Replacements in a nanobody against a thioredoxin-like protein

The target is a thioredoxin-like fold domain-containing protein from Luminiphilus syltensis.

Target sequence: MAIDAHSSEAQLLLVFSEQCGACQKFESEVGPIYGKTALAEAMPLTKITIEEWREGHHNLPYEELGPVFGTPTFIQIIDGKEVDRITGYTNDELFWLGVARMENRLGHSP

Starting nanobody, numbered sequentially along its chain: QVQLVESGGGLVQAEGSLRLSCLVSGDVNFNNDMGWYRQAPGKQREFVARIGYRGRTKYADSVRGRFTISKDNSKKTLYLQMGSLQPEDTAVYYCRLYSYDNYWGQGTQVTVSS

Backbone model:
Amino acid sequence: MAIDAHSSEAQLLLVFSEQCGACQKFESEVGPIYGKTALAEAMPLTKITIEEWREGHHNLPYEELGPVFGTPTFIQIIDGKEVDRITGYTNDELFWLGVARMENRLGHSP
Amino acid sequence: QVQLVESGGGLVQAEGSLRLSCLVSGDVNFNNDMGWYRQAPGKQREFVARIGYRGRTKYADSVRGRFTISKDNSKKTLYLQMGSLQPEDTAVYYCRLYSYDNYWGQGTQVTVSS
């Protein structure tokens, strides 16, 4: 195992609002499950509120973030920088297809 | 069941040093990003430093070069080494575990006297 190969870090950042119906649907359908997947070890999921997002770059430890126009928005962060995103949430099947694309970018399937 | 407990705060003279610790307990995989925030009286909470689960770091501009974030996975402990402290660093310092549920510590007071 090459210890030096651990220089890259990935996260999935969920920008959400408690008053958002699609956010509530994500929470009920995927929220309890995501942390139990092998993907979560390589790409942990973190929620932040739309309010924290709007406080701006000085309070978020990420760079090169695109604007967020609605919730939920799922942002793939690699080494502190946005590289991909999924806007909105329709159902779990479409969500898992979107994160499969993100997983391929990590270069290691579970 | 996850708890974050800060320690190491106190009163220190300007130009002094302190090391803060944050012990993570409970049934948690210590693979998440962690960070430090601070809040001075009457001000909004602000980001101080973050360490990624594989060791990448990021610092607020106001502390870069003076503070060092680190962690010890075997002890489930996050650290903040603070050097060249100034009165403007006076605040309650909070640790954060970046996760789906987001966990915060209770805070530890750092007071820097002139």

All structures here, and all verdicts on whether binding rises, falls or holds, are computed rather than measured.

1. Problem: The binder's Asn31 in CDR1 has no steady contact, while its Tyr53 in CDR2 packs against target Glu9 and Pro44 and hydrogen-bonds to the backbone of target Ala10 and Ala42. True or false: Asn31Met/Tyr53Lys would cost predicted binding. Solution: False; predicted binding is about the same, and the starting design remains the parent sequence. Met31 rests against target Glu41, and Lys53 makes a backbone hydrogen bond to target Glu9, perhaps offsetting the lost tyrosine contacts.

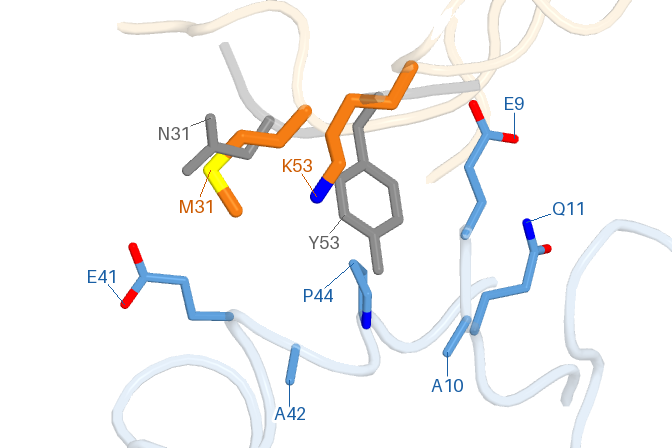
Asn31Met/Tyr53Lys near target Glu9, Glu41 and Pro44, with old side chains gray, new ones orange and target residues blue. Here and below, any dashes link polar atoms that lie close in one sampled model; a bond that most other predictions lack is treated as absent in the text.

2. Problem: In CDR2, Gly52 grazes target Glu9, and Tyr53 lies against target Glu9 and Pro44. Would you keep Gly52Lys/Tyr53Leu or drop it? Solution: Drop it; predicted binding suffers badly. The mutant has no reliable pose. Lysine may not fit where glycine sat, but either replacement could be responsible.

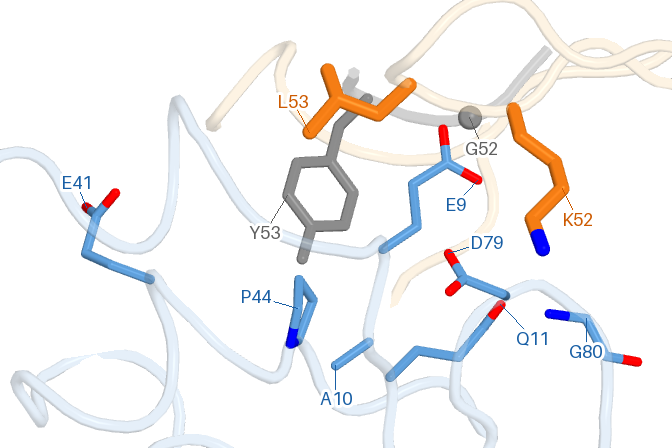
Gly52Lys/Tyr53Leu near target Glu9, Gln11 and Pro44.

3. Problem: Arg56 in CDR2 packs against target Glu9 and Asp79, with a backbone hydrogen bond to the former. Ser99 in CDR3 bonds backbone to backbone with target Lys47. Is Arg56Leu/Ser99Ala predicted to bind more strongly or more weakly than the parent sequence? Solution: More strongly in the prediction, so it becomes the parent sequence. Leu56 preserves arginine's contacts, suggesting that they need no positive charge. Ala99 only brushes the target, but binder Tyr100 takes over the backbone bond. Salt bridges form from binder Arg50 to target Glu9 and binder Asp101 to target Lys47. These adjustments may explain the gain, which neither replacement can claim alone.

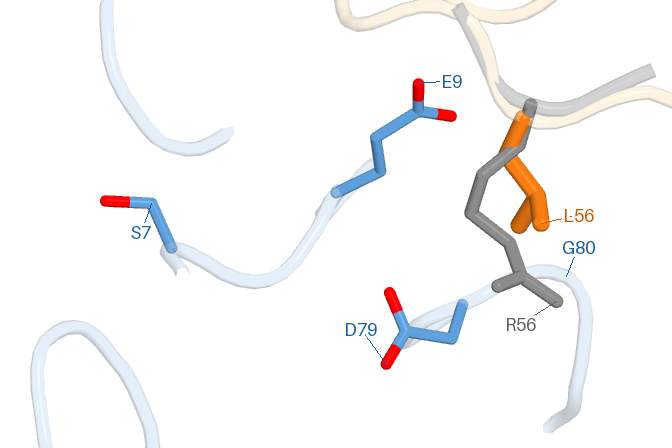
Arg56Leu beside target Glu9 and Asp79.

4. Problem: Arg54 in CDR2 lies against target Ser7 and Glu9, and its backbone hydrogen-bonds to the latter. Judge Arg54Gly: does predicted binding drop? Solution: Yes, it is predicted to drop sharply. Gly54 keeps the backbone bond, but the pose shifts, and binder Tyr37 and Arg45 lose their hydrogen bonds to target Asn59. Arginine's packing beside an acidic residue probably helps position the nanobody.

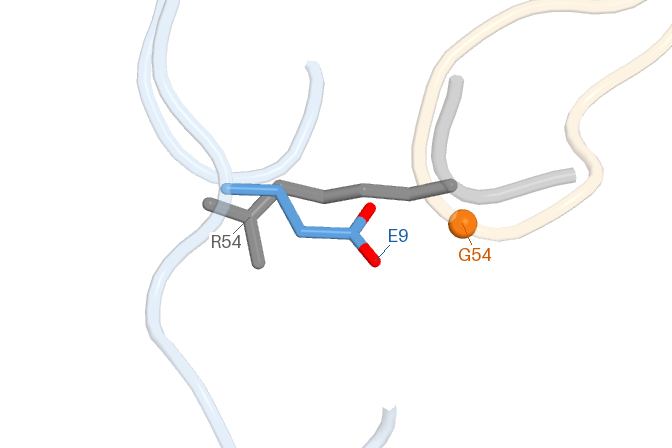
Arg54Gly beside target Glu9, with the old binder laid onto the new pose.

5. Problem: In CDR3, Arg96 forms a salt bridge with target Glu52. Tyr98 packs against target Thr46 and Pro61, with a backbone hydrogen bond to the threonine. True or false: Arg96Val/Tyr98Val would cost predicted binding. Solution: True; much predicted binding is lost, and the mutant is discarded. Val96 has no steady contact, Val98 reaches only target Thr46, and framework hydrogen bonds to target Asn59 disappear. Short, uncharged valines probably replace neither the ion pair nor the ring's reach.

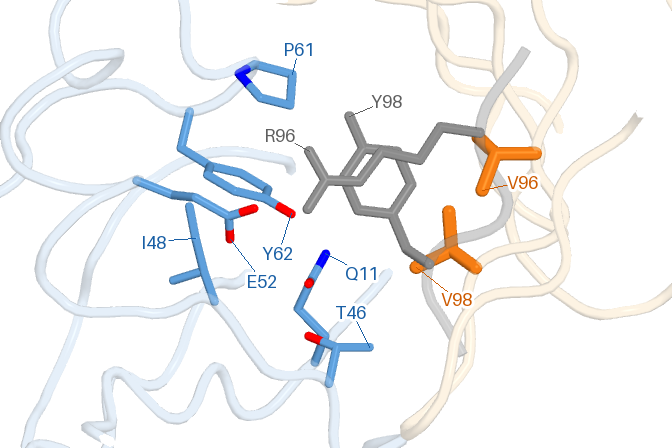
Arg96Val/Tyr98Val near target Thr46, Glu52 and Pro61.

6. Problem: Asp101 in CDR3 forms a salt bridge with target Lys47. Would you keep Asp101Pro or drop it? Solution: Keep it; predicted binding improves, making this the parent sequence. Pro101 hardly meets target Lys47, and binder Tyr100 loses its backbone bond there, but binder Ala99 and Asn102 gain hydrogen bonds to target Thr46. Proline restricts the backbone and may hold the loop in a shape worth more than the salt bridge.

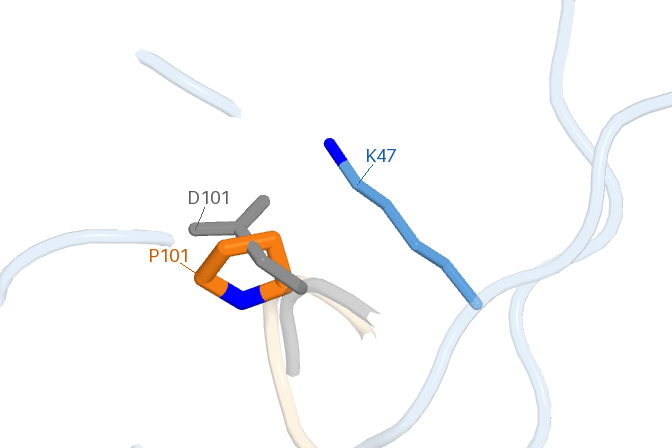
Asp101Pro beside target Lys47.

7. Problem: Asp33 in CDR1 packs against target Gln11, hydrogen-bonds to target Tyr62 and sits near the like charge of target Glu9. Pro101 in CDR3 grazes target Lys47. Is Asp33Tyr/Pro101Ile a stronger or weaker predicted binder than the parent sequence? Solution: A far weaker predicted binder, so it is discarded. Tyr33 lies against target Glu9 and Gln11 without the hydrogen bond, Ile101 has no steady contact, and binder Asn102 loses its bond to target Thr46. Both the missing polar contact and a looser CDR3 could contribute.

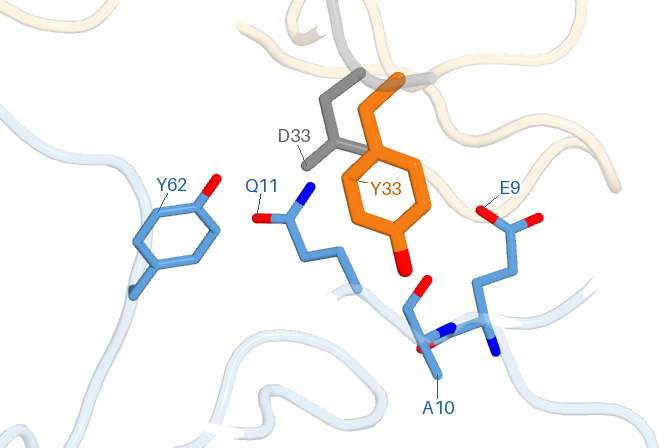
Asp33Tyr among target Glu9, Gln11 and Tyr62.

8. Problem: Asp33 in CDR1 bonds to target Tyr62 while close to negatively charged target Glu9. Judge Asp33Asn, which removes the binder's charge here at similar size: does predicted binding drop? Solution: Yes, predicted binding falls steeply, with no dependable pose, so aspartate stays. The carboxylate may matter more as a hydrogen-bond acceptor than it costs in repulsion, though the contacts cannot confirm this.

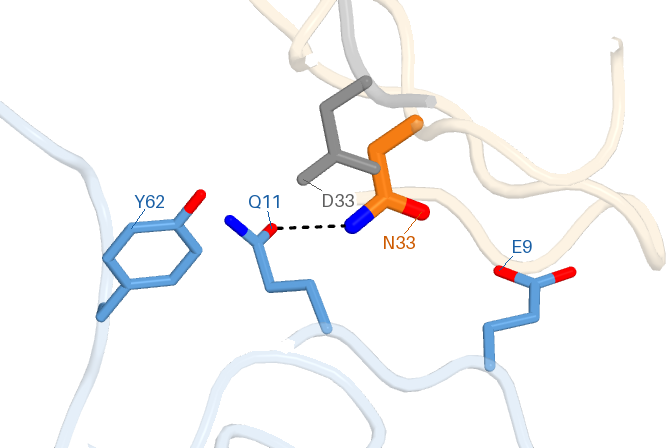
Asp33Asn near target Glu9, Gln11 and Tyr62.

9. Problem: Leu56 in CDR2 packs against target Asp79 and makes a backbone hydrogen bond to target Glu9. Pro101 in CDR3 brushes target Lys47. True or false: Leu56Tyr/Pro101Tyr would cost predicted binding. Solution: True; the predicted loss is large, and the mutant is set aside. No convincing pose emerges. Crowding by a ring or loss of proline's restraint might be responsible.

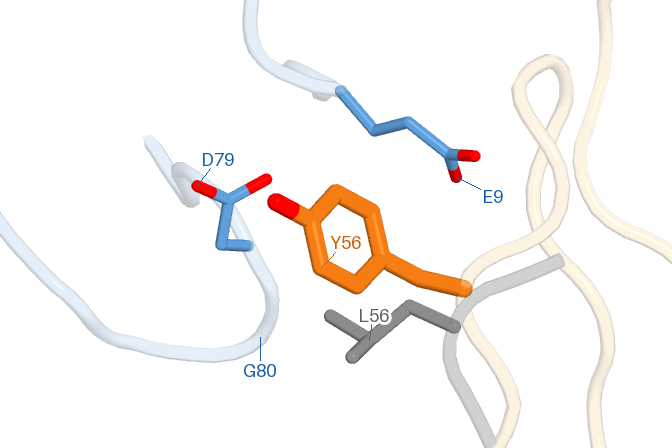
Leu56Tyr near target Glu9, Asp79 and Gly80.

10. Problem: Arg50 and Lys58 in CDR2 both pack against target Pro61 and hydrogen-bond to the backbone of the target's Leu60 to Tyr62 stretch. Lys58 also touches target Glu63. Would you keep Arg50Tyr/Lys58Ser or drop it? Solution: Drop it; predicted binding suffers heavily, and the pose is uncertain. Long, positive side chains probably suit this loop's backbone carbonyls and nearby glutamate, though their separate contributions are unknown.

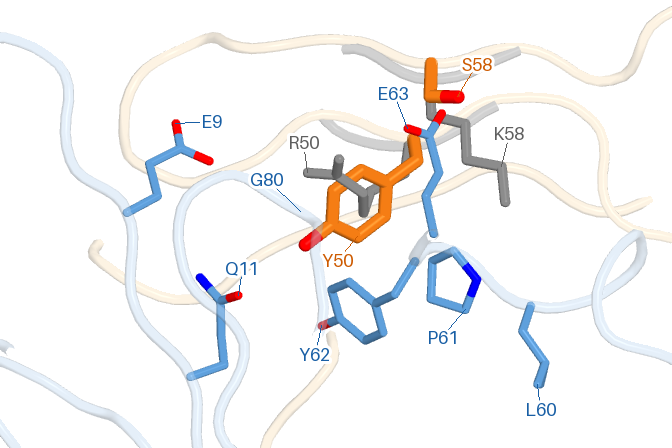
Arg50Tyr/Lys58Ser near target Pro61, Tyr62 and Glu63, with the mutant laid onto the earlier pose.

11. Problem: Asn32 in CDR1 lightly touches target Pro44 and Leu45, while Leu56 in CDR2 meets target Glu9 and Asp79. Is Asn32Val/Leu56Tyr a stronger or weaker predicted binder than the parent sequence? Solution: A much weaker predicted binder, without a trustworthy pose, so it is dropped. Tyr56 has now accompanied two large losses, suggesting a poor fit for the ring, although it is never tested alone.

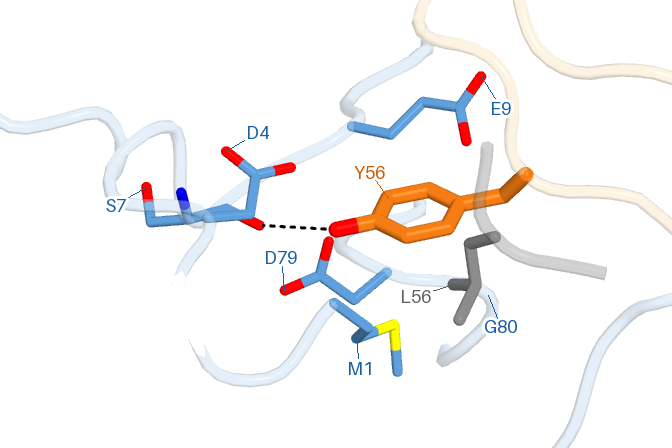
Leu56Tyr near target Ser7, Glu9 and Asp79.

12. Problem: Tyr53 in CDR2 packs against target Glu9 and hydrogen-bonds to the backbone of target Ala10. Judge Tyr53Gln: does predicted binding drop? Solution: Yes, predicted binding drops greatly, so tyrosine stays. Gln53 only skims the surface, and binder Asn31 and Lys58 lose hydrogen bonds to the target's backbone. A firm contact here seems important. A ring may not be the only way to supply it, since Lys53 is tolerated alongside Met31 in the first mutant.

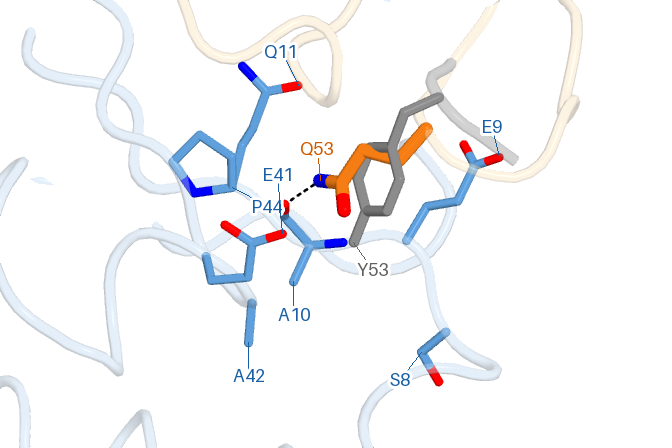
Tyr53Gln near target Glu9, Ala10 and Pro44.

13. Problem: Gly52 in CDR2 makes only glancing contact with target Glu9. True or false: Gly52Asn would cost predicted binding. Solution: True; predicted binding falls a long way, and glycine is retained. Asn52 lies against target Tyr62 in a shifted pose, and the binder's framework loses hydrogen bonds to target Asn59 and packing on target Pro61. As with the earlier Lys52 mutant, there may be too little room for a side chain.

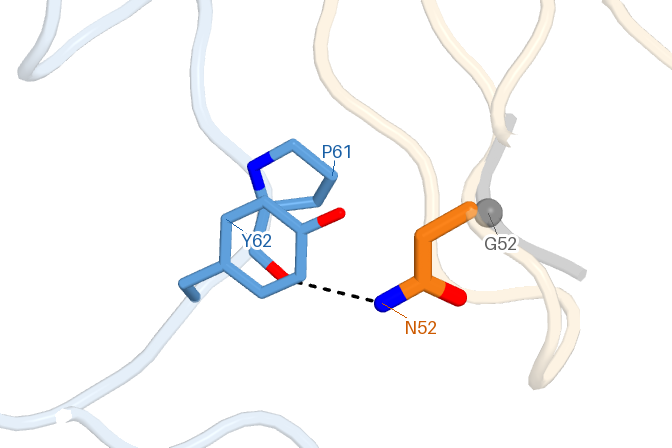
Gly52Asn near target Pro61 and Tyr62, with the old binder laid onto the new pose.

14. Problem: In CDR1, Asn32 brushes target Pro44 and Leu45, and Asp33 contacts target Gln11 and Tyr62. Would you keep Asn32Pro/Asp33Glu or drop it? Solution: Drop it; predicted binding suffers severely, with no reliable pose. Glutamate preserves the charge but may carry it too far out, or proline may distort the loop.

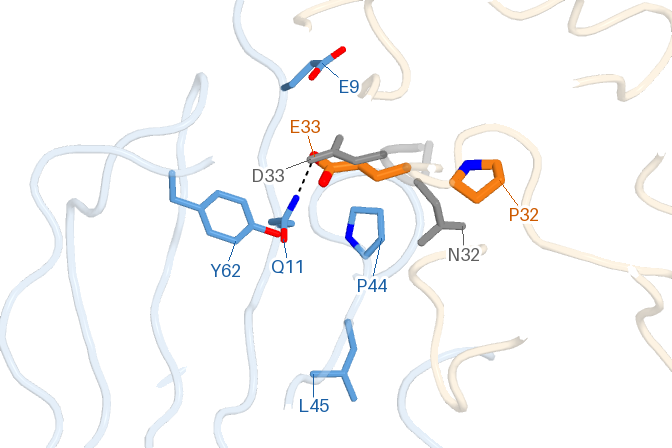
Asn32Pro/Asp33Glu near target Gln11, Pro44 and Tyr62.

15. Problem: Arg54 in CDR2 packs against target Ser8 and Glu9, with a backbone hydrogen bond to the latter. Is Arg54Tyr a stronger or weaker predicted binder than the parent sequence? Solution: A far weaker predicted binder, with no settled pose, so arginine stays. Since glycine also fares poorly, this site probably favors arginine's flexible reach or positive charge over bulk alone.

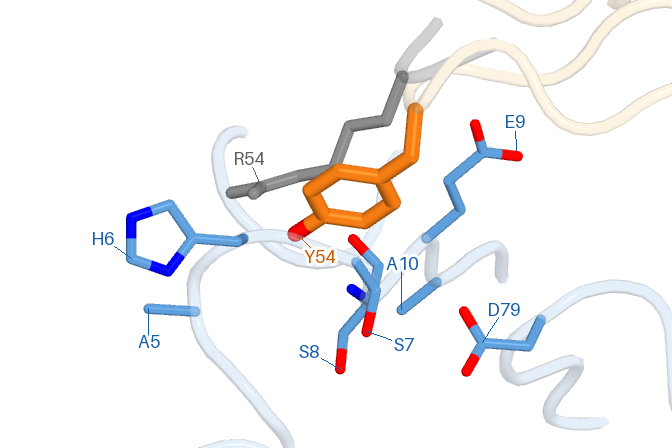
Arg54Tyr near target Ser7, Ser8 and Glu9, with the mutant laid onto the earlier pose.

16. Problem: Ala99 in CDR3 hydrogen-bonds through its backbone to target Thr46. Judge Ala99Tyr: does predicted binding drop? Solution: Yes, predicted binding plunges and the pose becomes uncertain, so alanine stays. Serine and alanine both fit here, suggesting that a large ring keeps the loop from approaching the target's strand.

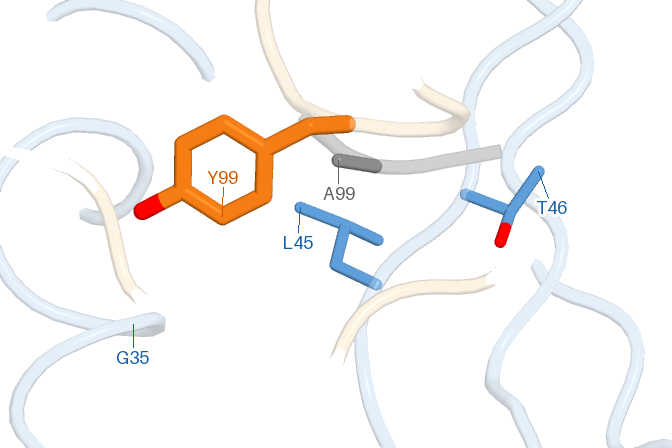
Ala99Tyr near target Gly35, Leu45 and Thr46.

17. Problem: Leu56 in CDR2 contacts target Glu9 and Asp79, and Ala99 in CDR3 bonds to target Thr46. True or false: Leu56Arg/Ala99Ser, which restores both starting residues, would cost predicted binding. Solution: True; predicted binding is lost, and the parent sequence stands. Both positions keep their contacts, and Arg56 adds packing on target Glu9. Elsewhere, binder Asn31 loses its bond to target Glu41, and binder Lys58 leaves target Glu63. Local contacts do not explain the result, but it agrees with the third mutant.

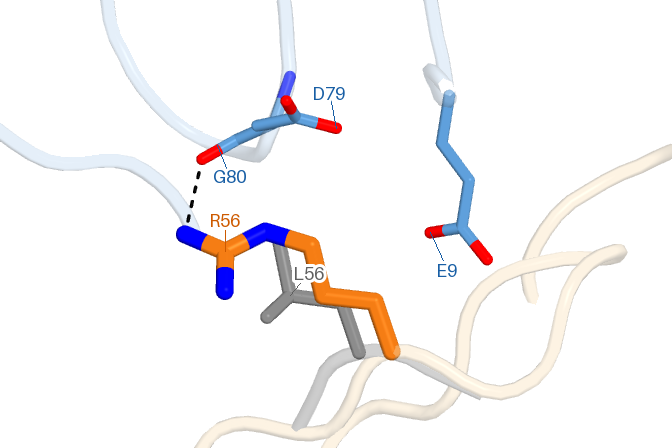
Leu56Arg beside target Glu9 and Asp79.

18. Problem: Arg50 in CDR2 packs against target Pro61 and bonds to its backbone. Tyr98 in CDR3 contacts target Thr46 and Pro61. Would you keep Arg50Gln/Tyr98Glu or drop it? Solution: Drop it; predicted binding suffers greatly, and no credible pose remains. Both replacements probably reduce packing around the target's proline, and glutamate adds charge to an already acidic neighborhood.

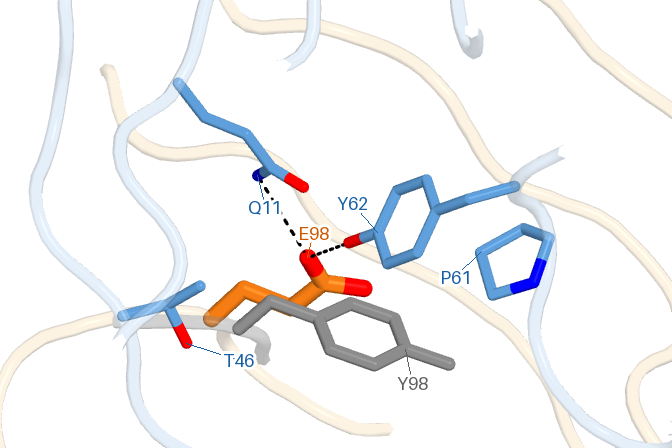
Tyr98Glu near target Thr46, Pro61 and Tyr62.

The best design is the sixth mutant, carrying Arg56Leu/Ser99Ala/Asp101Pro. It has a confidently modelled interface and is predicted to bind far better than the start.

Final sequence: QVQLVESGGGLVQAEGSLRLSCLVSGDVNFNNDMGWYRQAPGKQREFVARIGYRGLTKYADSVRGRFTISKDNSKKTLYLQMGSLQPEDTAVYYCRLYAYPNYWGQGTQVTVSS

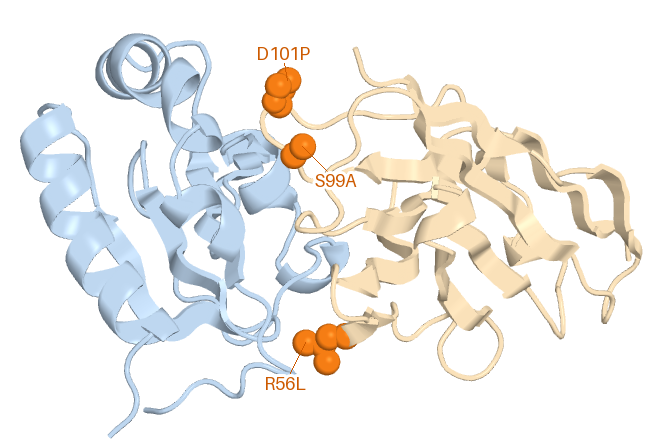
The whole final complex, with the target pale blue, the binder pale orange and side chains that differ from the start as orange spheres.

Around target Glu9, the predictions favor a CDR2 with glycine at 52, tyrosine at 53, arginine at 54 and leucine at 56. Beside target Gln11 and Tyr62, they favor aspartate at binder position 33, despite the nearby like charge. The target's Asn59 to Glu63 stretch is held by the binder's aromatic Tyr37, Phe47 and Tyr98 and its long, positive Arg50 and Lys58.

Along target Thr46 and Lys47, the predictions favor a small residue at binder position 99 and proline at 101, with Asn102 supplying hydrogen bonds. Binder Arg96 pairs with target Glu52, and binder Tyr100 lies against target Glu27, Gly31, Leu45 and Lys47. Support for positions 50, 56, 58, 96 and 98 comes from paired replacements, while 37, 47, 100 and 102 are never varied.

The predictions argue against adding a side chain at binder position 52, placing a large ring at 99 or perhaps 56, and giving up Asp33 or Arg54. They also warn against choosing by charge alone: the favored design loses positive charge beside the target's acidic residues and gives up a salt bridge to target Lys47.